The target is a DUF2459 domain-containing protein from Gammaproteobacteria.

Target sequence: MEAVYLLKYSTWGHHSLAFYHNQMLTEYTYGDWELFALNRRDAWTAWKNMTFLTQGALGRKSIFLKSGDSICERFIGCESVAQFLAPAEKVRLLEQKLQKDYLLNIETEVFNSKEGVFFVKHEVPYWGFHNCNHQLVEWLEFLGAKVSGRVLYDPRLIEGMVPKQKSITVLP

Starting binder sequence: HPSPSERLHRRAAKRFEELLKATKGMSDEEKIKRFKEFKKSIKKLFKENGALYDDDFDDRLDGLLIFVFDQ

Structure prediction before any mutation:
Amino acid sequence: MEAVYLLKYSTWGHHSLAFYHNQMLTEYTYGDWELFALNRRDAWTAWKNMTFLTQGALGRKSIFLKSGDSICERFIGCESVAQFLAPAEKVRLLEQKLQKDYLLNIETEVFNSKEGVFFVKHEVPYWGFHNCNHQLVEWLEFLGAKVSGRVLYDPRLIEGMVPKQKSITVLP
Amino acid sequence: HPSPSERLHRRAAKRFEELLKATKGMSDEEKIKRFKEFKKSIKKLFKENGALYDDDFDDRLDGLLIFVFDQ
Repeated sequence: MEAVYLLKYSTWGHHSLAFYHNQMLTEYTYGDWELFALNRRDAWTAWKNMTFLTQGALGRKSIFLKSGDSICERFIGCESVAQFLAPAEKVRLLEQKLQKDYLLNIETEVFNSKEGVFFVKHEVPYWGFHNCNHQLVEWLEFLGAKVSGRVLYDPRLIEGMVPKQKSITVLP
Repeated sequence: HPSPSERLHRRAAKRFEELLKATKGMSDEEKIKRFKEFKKSIKKLFKENGALYDDDFDDRLDGLLIFVFDQ
């Protein structure tokens, strides 16, 4: 069993998934290219994201984090973190897939300075039936988590998780 | 020049922008009520312009609630 971290952000009920190895916390997030990678926040961009197929984006951020350090304080806009345990083999397989997917289009990499996250174009298109929360749920279910609530805007109602707290720290 | 379909979608997006401004600070319950009214408004707009508004499109628009709740 291995710890996995679910980060909740103040913006759009957005969530990301993070893994801790060798004093490094690596966060992955999924979104639309224009909205997340290029930080275009207008209503037209939001409308397009839900009504048309748009270019997907995969975000990655790695930070040095010592045992006992607060996760949420190190991520811009982080409101809370949830922790759960998943089978180590599943965690490894998911991380390998996410790294492979990130490197596939590495030449497209851009930096979103407002979020502090690097993004690449992702092969999975973004739209109303596959947004950031749908992708998050797919990752969580692969890891064996049970997800409840309204996936479109409130996937944080995940049964069996350690309750979300601002003070969650990485395990030694 | 934008197509008639793109112009219609930009009109709808402008109404969505107005919804975001009008619902800022409201309770989640009132935001949902106003969002349902907004969708009826979009359905009427699409119908008046000969555009399809099916159940699939209606469900996709629910994704916009992410932005409404963030106000």

The structures here are computed rather than measured, so every effect on binding is a prediction.

## F16->I

Computed binding goes down with F16->I, in the binder's helix 1. Phenylalanine rests against target A43, while isoleucine reaches both A43 and W47. The added contact does not explain the loss, though the branched side chain may fit less well within the binder itself.

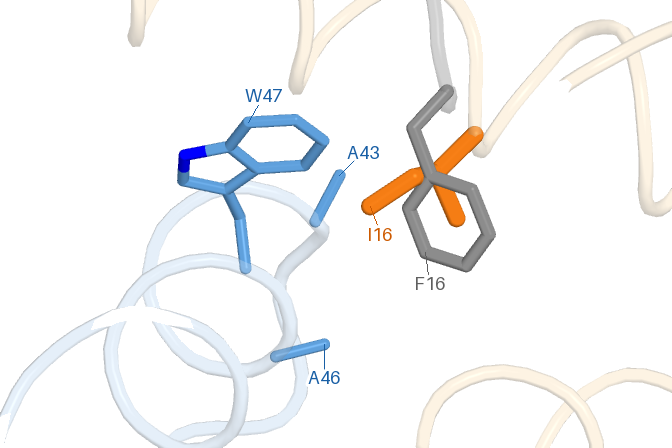
F16->I near A43, A46 and W47, with the old side chain gray, the new one orange and target residues blue. Here and below, any dashes link polar atoms that lie close in one sampled model; only those that persist from model to model count as bonds in the text.

## R60->M

R60->M, in helix 3, comes out ahead in the prediction and becomes the incumbent. Arginine lies against target W127 and F129; methionine keeps both and adds M50, T51 and G128. A flexible, uncharged chain probably settles into this largely nonpolar patch better than one with a charged tip.

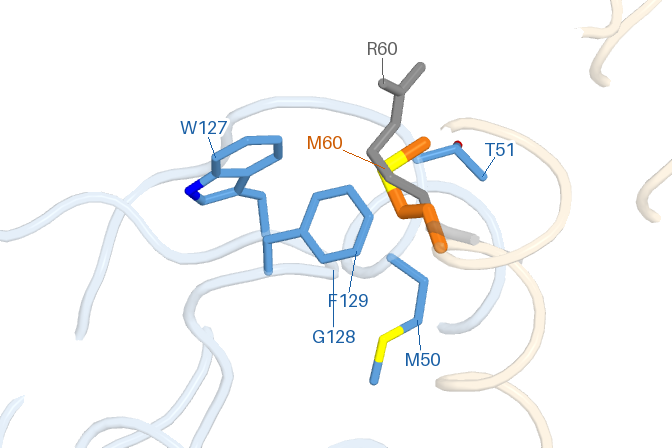
R60->M with target M50, T51, W127, G128 and F129.

## S5->R

The helix 1 mutation S5->R is predicted to be harmless. Serine has no consistent contact with the target, whereas arginine extends to target F52. That extra reach brings no clear gain, so the incumbent stays.

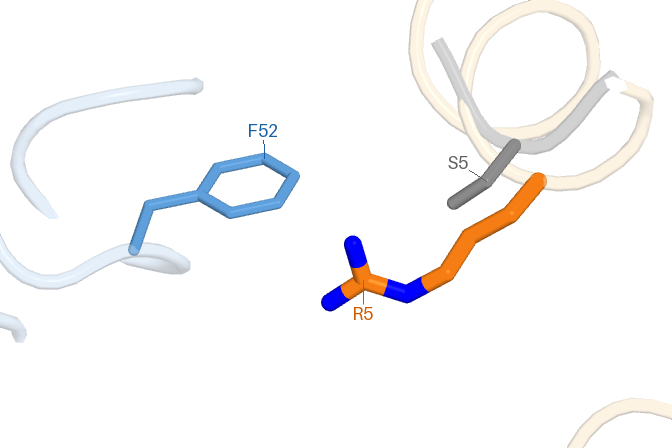
S5->R beside target F52.

## L20->Y

With L20->Y in helix 1, the modelled interaction gets weaker. Leucine only grazes target A43, and tyrosine finds no stable partner. Binder D59, I66 and F67 also lose contact with target F129, Y153 and M50, respectively, suggesting that the larger ring disturbs how helix 3 sits.

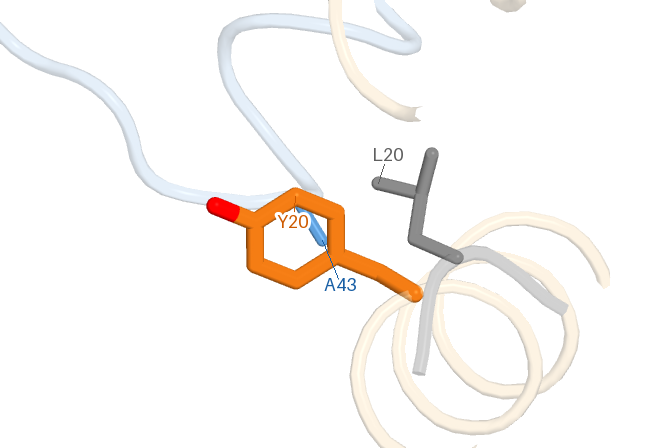
L20->Y near target A43.

## A13->I

The A13->I mutant is expected to be a much weaker binder. This helix 1 alanine nestles against target W44 and W47. Isoleucine keeps both and adds A43, but binder H9 loses W44, and helix 3 slips from target F129 and Y153. The extra bulk probably props apart closely fitting surfaces.

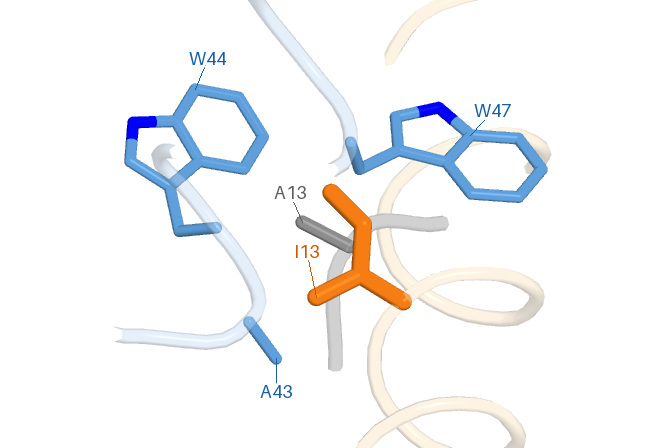
A13->I with target A43, W44 and W47.

## F16->W

F16->W falls far behind in the prediction. In the incumbent, this helix 1 phenylalanine just brushes target A43, A46 and W47. Tryptophan engages them more fully and hydrogen-bonds to the A43 backbone, yet binder D59 loses target F129 and binder F67 loses target M50. Since isoleucine also scores below it, phenylalanine's particular shape seems to matter more than added contact.

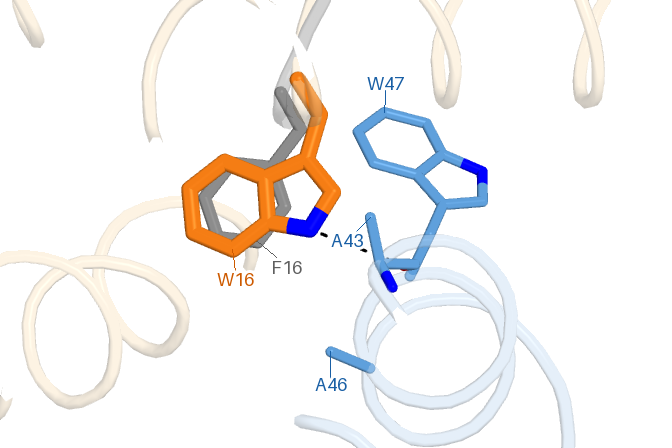
F16->W with target A43, A46 and W47.

## D62->V

Computed binding is essentially unchanged by D62->V in helix 3, and the mutation is not kept. Aspartate and valine both lie against target Y153, so this contact appears indifferent to whether the side chain is charged or nonpolar.

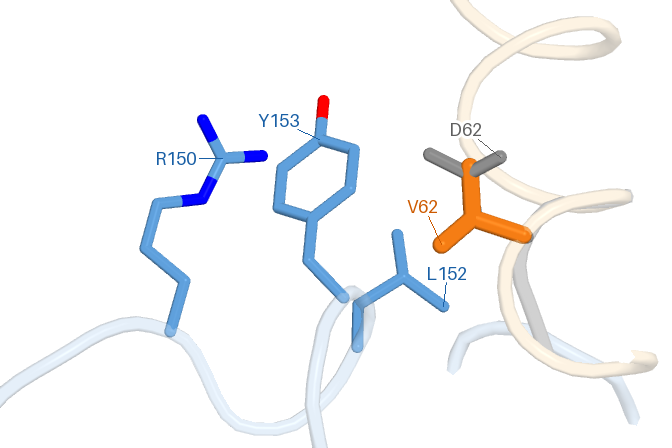
D62->V near target R150, L152 and Y153.

## M60->F

M60->F, in helix 3, is predicted to be very harmful. The ring retains methionine's contacts with target W127, G128 and F129 but gives up M50 and T51, and neighboring binder D59 loses F129. Hydrophobicity alone seems insufficient: a rigid ring probably cannot follow the surface as methionine does.

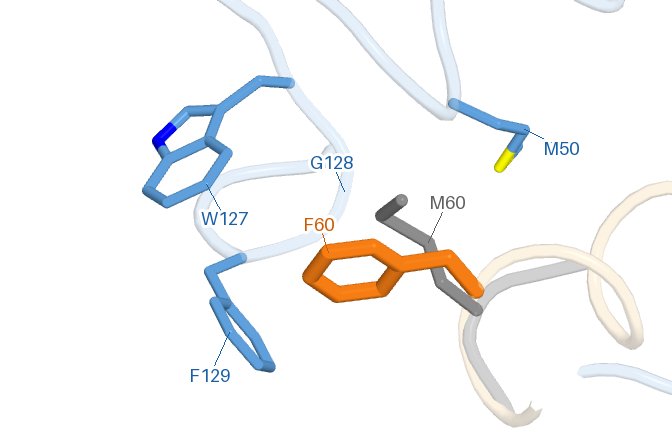
M60->F with target M50, W127, G128 and F129, the old binder superimposed on the new pose.

## A13->V

The modelled interaction weakens with A13->V in helix 1. Like isoleucine, valine adds target A43 to alanine's contacts with W44 and W47, though its penalty is smaller. The cost grows with side-chain size, consistent with a tight space that suits alanine.

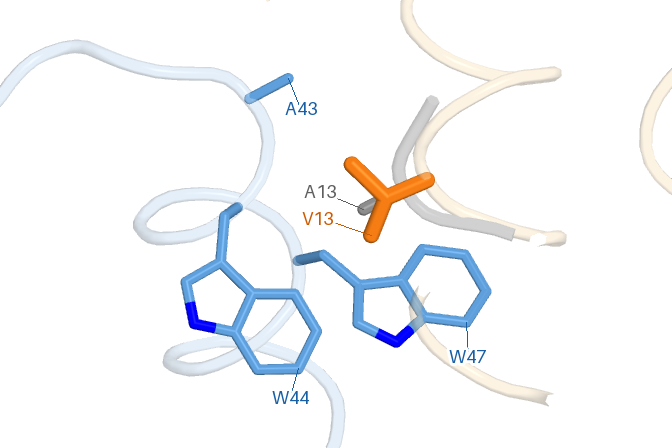
A13->V with target A43, W44 and W47.

## G63->A

G63->A is predicted to be helpful and joins M60 in the incumbent. Glycine, in helix 3, only skims target M50, L152 and Y153, whereas alanine sits against M50 and G128. The methyl group likely fills a small gap, and alanine's greater helix propensity may also contribute.

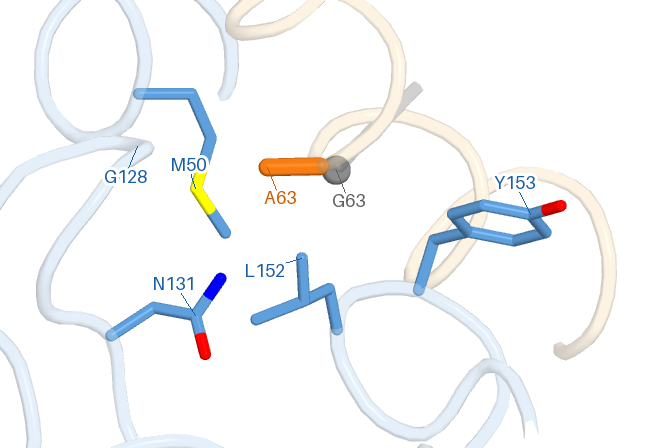
G63->A among target M50, G128, N131, L152 and Y153.

## M60->R

Computed binding drops sharply when M60->R restores the original helix 3 residue. Arginine hydrogen-bonds to the backbone of target T51 and still lies against W127, but gives up methionine's snug fit with M50, T51, G128 and F129. Binder F57 also loses T51. The hydrogen bond apparently cannot repay the lost nonpolar contact.

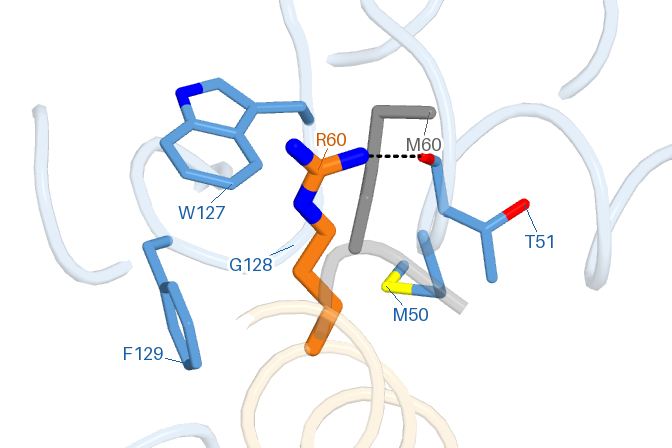
M60->R with target M50, T51, W127, G128 and F129.

## F67->Y

The F67->Y mutant is expected to be a stronger binder and takes over as the incumbent. This helix 3 ring keeps its contacts with target W12, L35, A46 and M50 while gaining a hydrogen bond to N49. The hydroxyl plausibly adds a polar anchor without sacrificing the ring's fit. Nearby changes may contribute too: binder F69 gains target Y153, binder I66 leaves W12, and binder D70 trades a hydrogen bond to W12 for one to the G13 backbone.

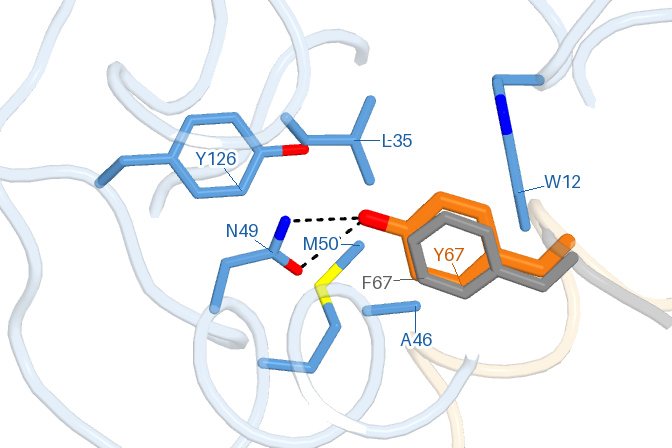
F67->Y among target W12, L35, A46, N49, M50 and Y126.

## E6->K

E6->K, in helix 1, makes the modelled interaction much weaker. Glutamate lies against target W44, but lysine moves to F52 and the whole pose shifts. Binder H9 and R10 lose W44, and binder E17 loses A43, while the binder's N-terminus meets target W127 and F129. The charge reversal seems to unseat helix 1, although the contacts do not reveal why.

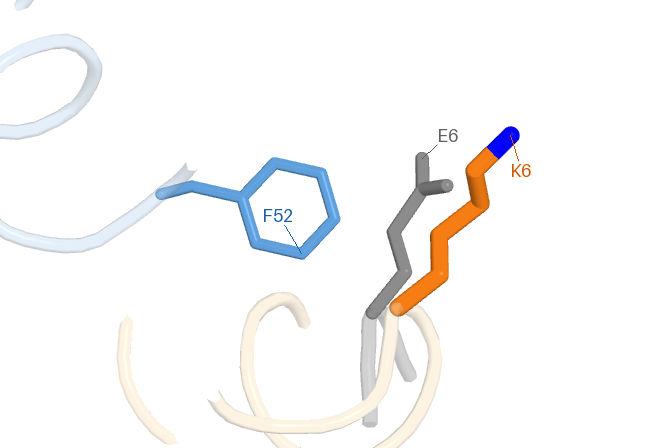
E6->K near target F52, with the old binder superimposed on the new pose.

## F69->L

F69->L, near the end of helix 3, comes out about level in the prediction and is not adopted. Phenylalanine covers target Y153, D154 and R156, while leucine makes only glancing contact with Y153. Either the ring contributes little, or a new backbone hydrogen bond between binder D70 and target W12 compensates.

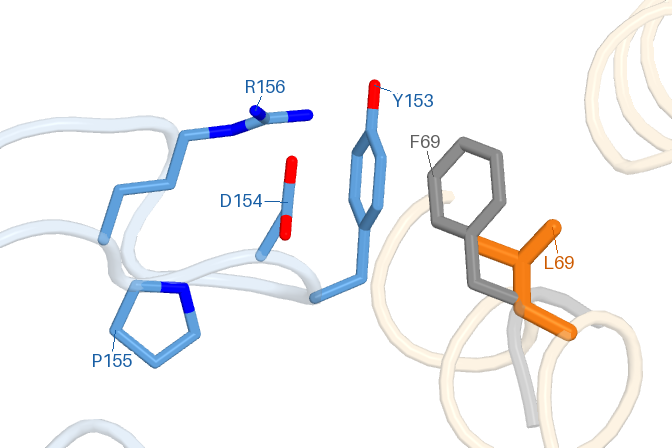
F69->L beside target Y153, D154, P155 and R156.

## L64->W

Computed binding goes down steeply with L64->W in helix 3. Both side chains contact target W47 and M50, but with tryptophan, binder H9, D59 and F69 lose contact with target W47, F129 and Y153, respectively. Such scattered losses suggest that the indole acts as a wedge in the middle of the interface.

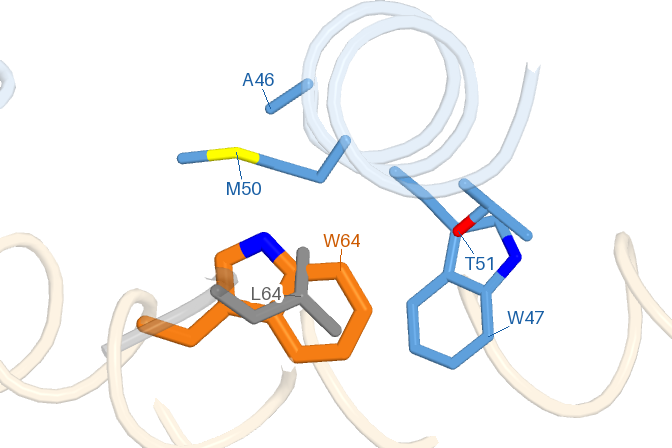
L64->W with target A46, W47, M50 and T51.

## R10->I

The helix 1 mutation R10->I is predicted to be strongly harmful. Either residue touches target W44, so the contacts leave the loss unexplained. Arginine may offer the indole a cation–π interaction that isoleucine cannot.

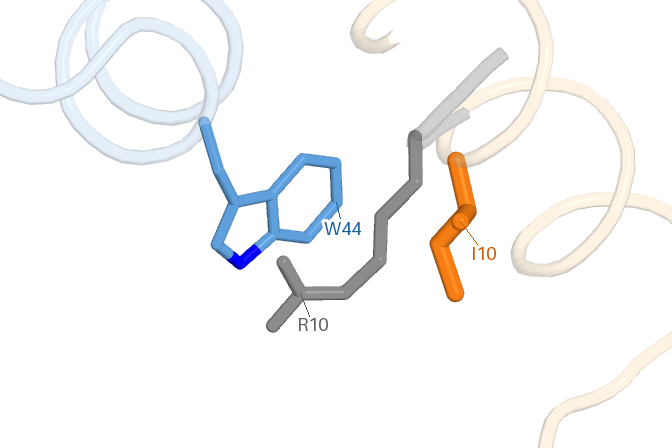
R10->I beside target W44.

## A63->D

A63->D, in helix 3, comes out well behind in the prediction. Aspartate abandons alanine's contacts with target M50 and G128 for L152, and binder E6, F38 and D59 lose contact with target W44, W47 and F129, respectively. A carboxylate is probably too large and too costly to desolvate in a space that suits a methyl group.

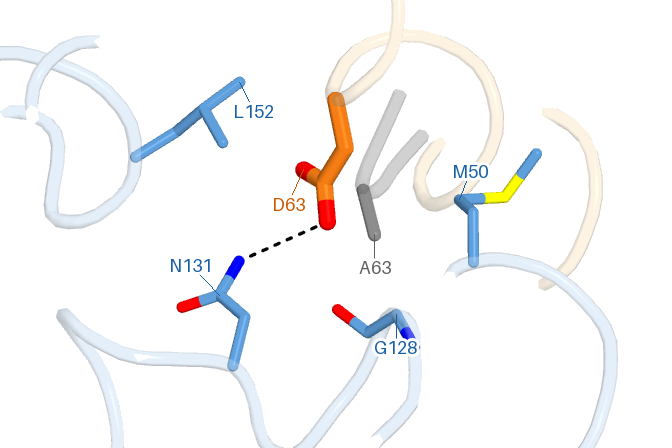
A63->D among target M50, G128, N131 and L152.

## H9->Y

The H9->Y mutant is expected to be a far weaker binder. Tyrosine preserves this helix 1 position's contacts with target W44, W47 and F52, but loses histidine's hydrogen bond to W47. That bond, or the smaller ring that allows it, appears important.

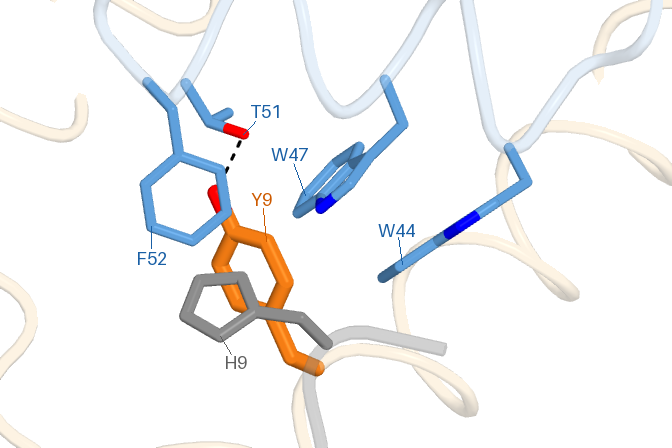
H9->Y with target W44, W47, T51 and F52.

## The final design

The best design overall carries R60->M, G63->A and F67->Y. It comes out far ahead of the start in the prediction, with a confidently modelled interface.

Final binder sequence: HPSPSERLHRRAAKRFEELLKATKGMSDEEKIKRFKEFKKSIKKLFKENGALYDDDFDDMLDALLIYVFDQ

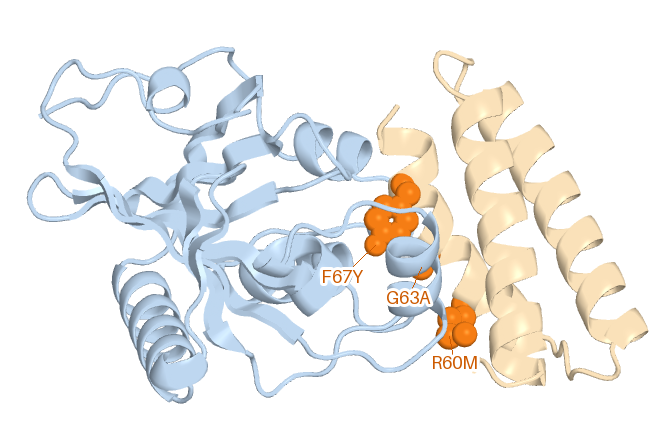
The whole final complex, with the target pale blue, the binder pale orange and side chains that differ from the start as orange spheres.

The predictions favor a close, mostly nonpolar fit around target W44, W47 and M50, supported by well-placed hydrogen bonds. On binder helix 1, they favor histidine at 9 to bond with target W47, a small alanine at 13 against the tryptophans, and retention of E6, R10, F16 and L20.

On binder helix 3, they favor flexible methionine at 60, spanning target M50 and T51 and the W127–F129 loop. Alanine suits 63, leucine suits 64, and tyrosine at 67 fills the site by target W12 while bonding to N49. Binder positions 5, 62 and 69 tolerate the substitutions tried.

The models argue against extra bulk at binder positions 13, 16, 20 and 64, charge at 60 or 63, a rigid ring at 60, and charge reversal at 6. A side chain that touches more of this target is often predicted to bind worse, especially when it displaces contacts elsewhere.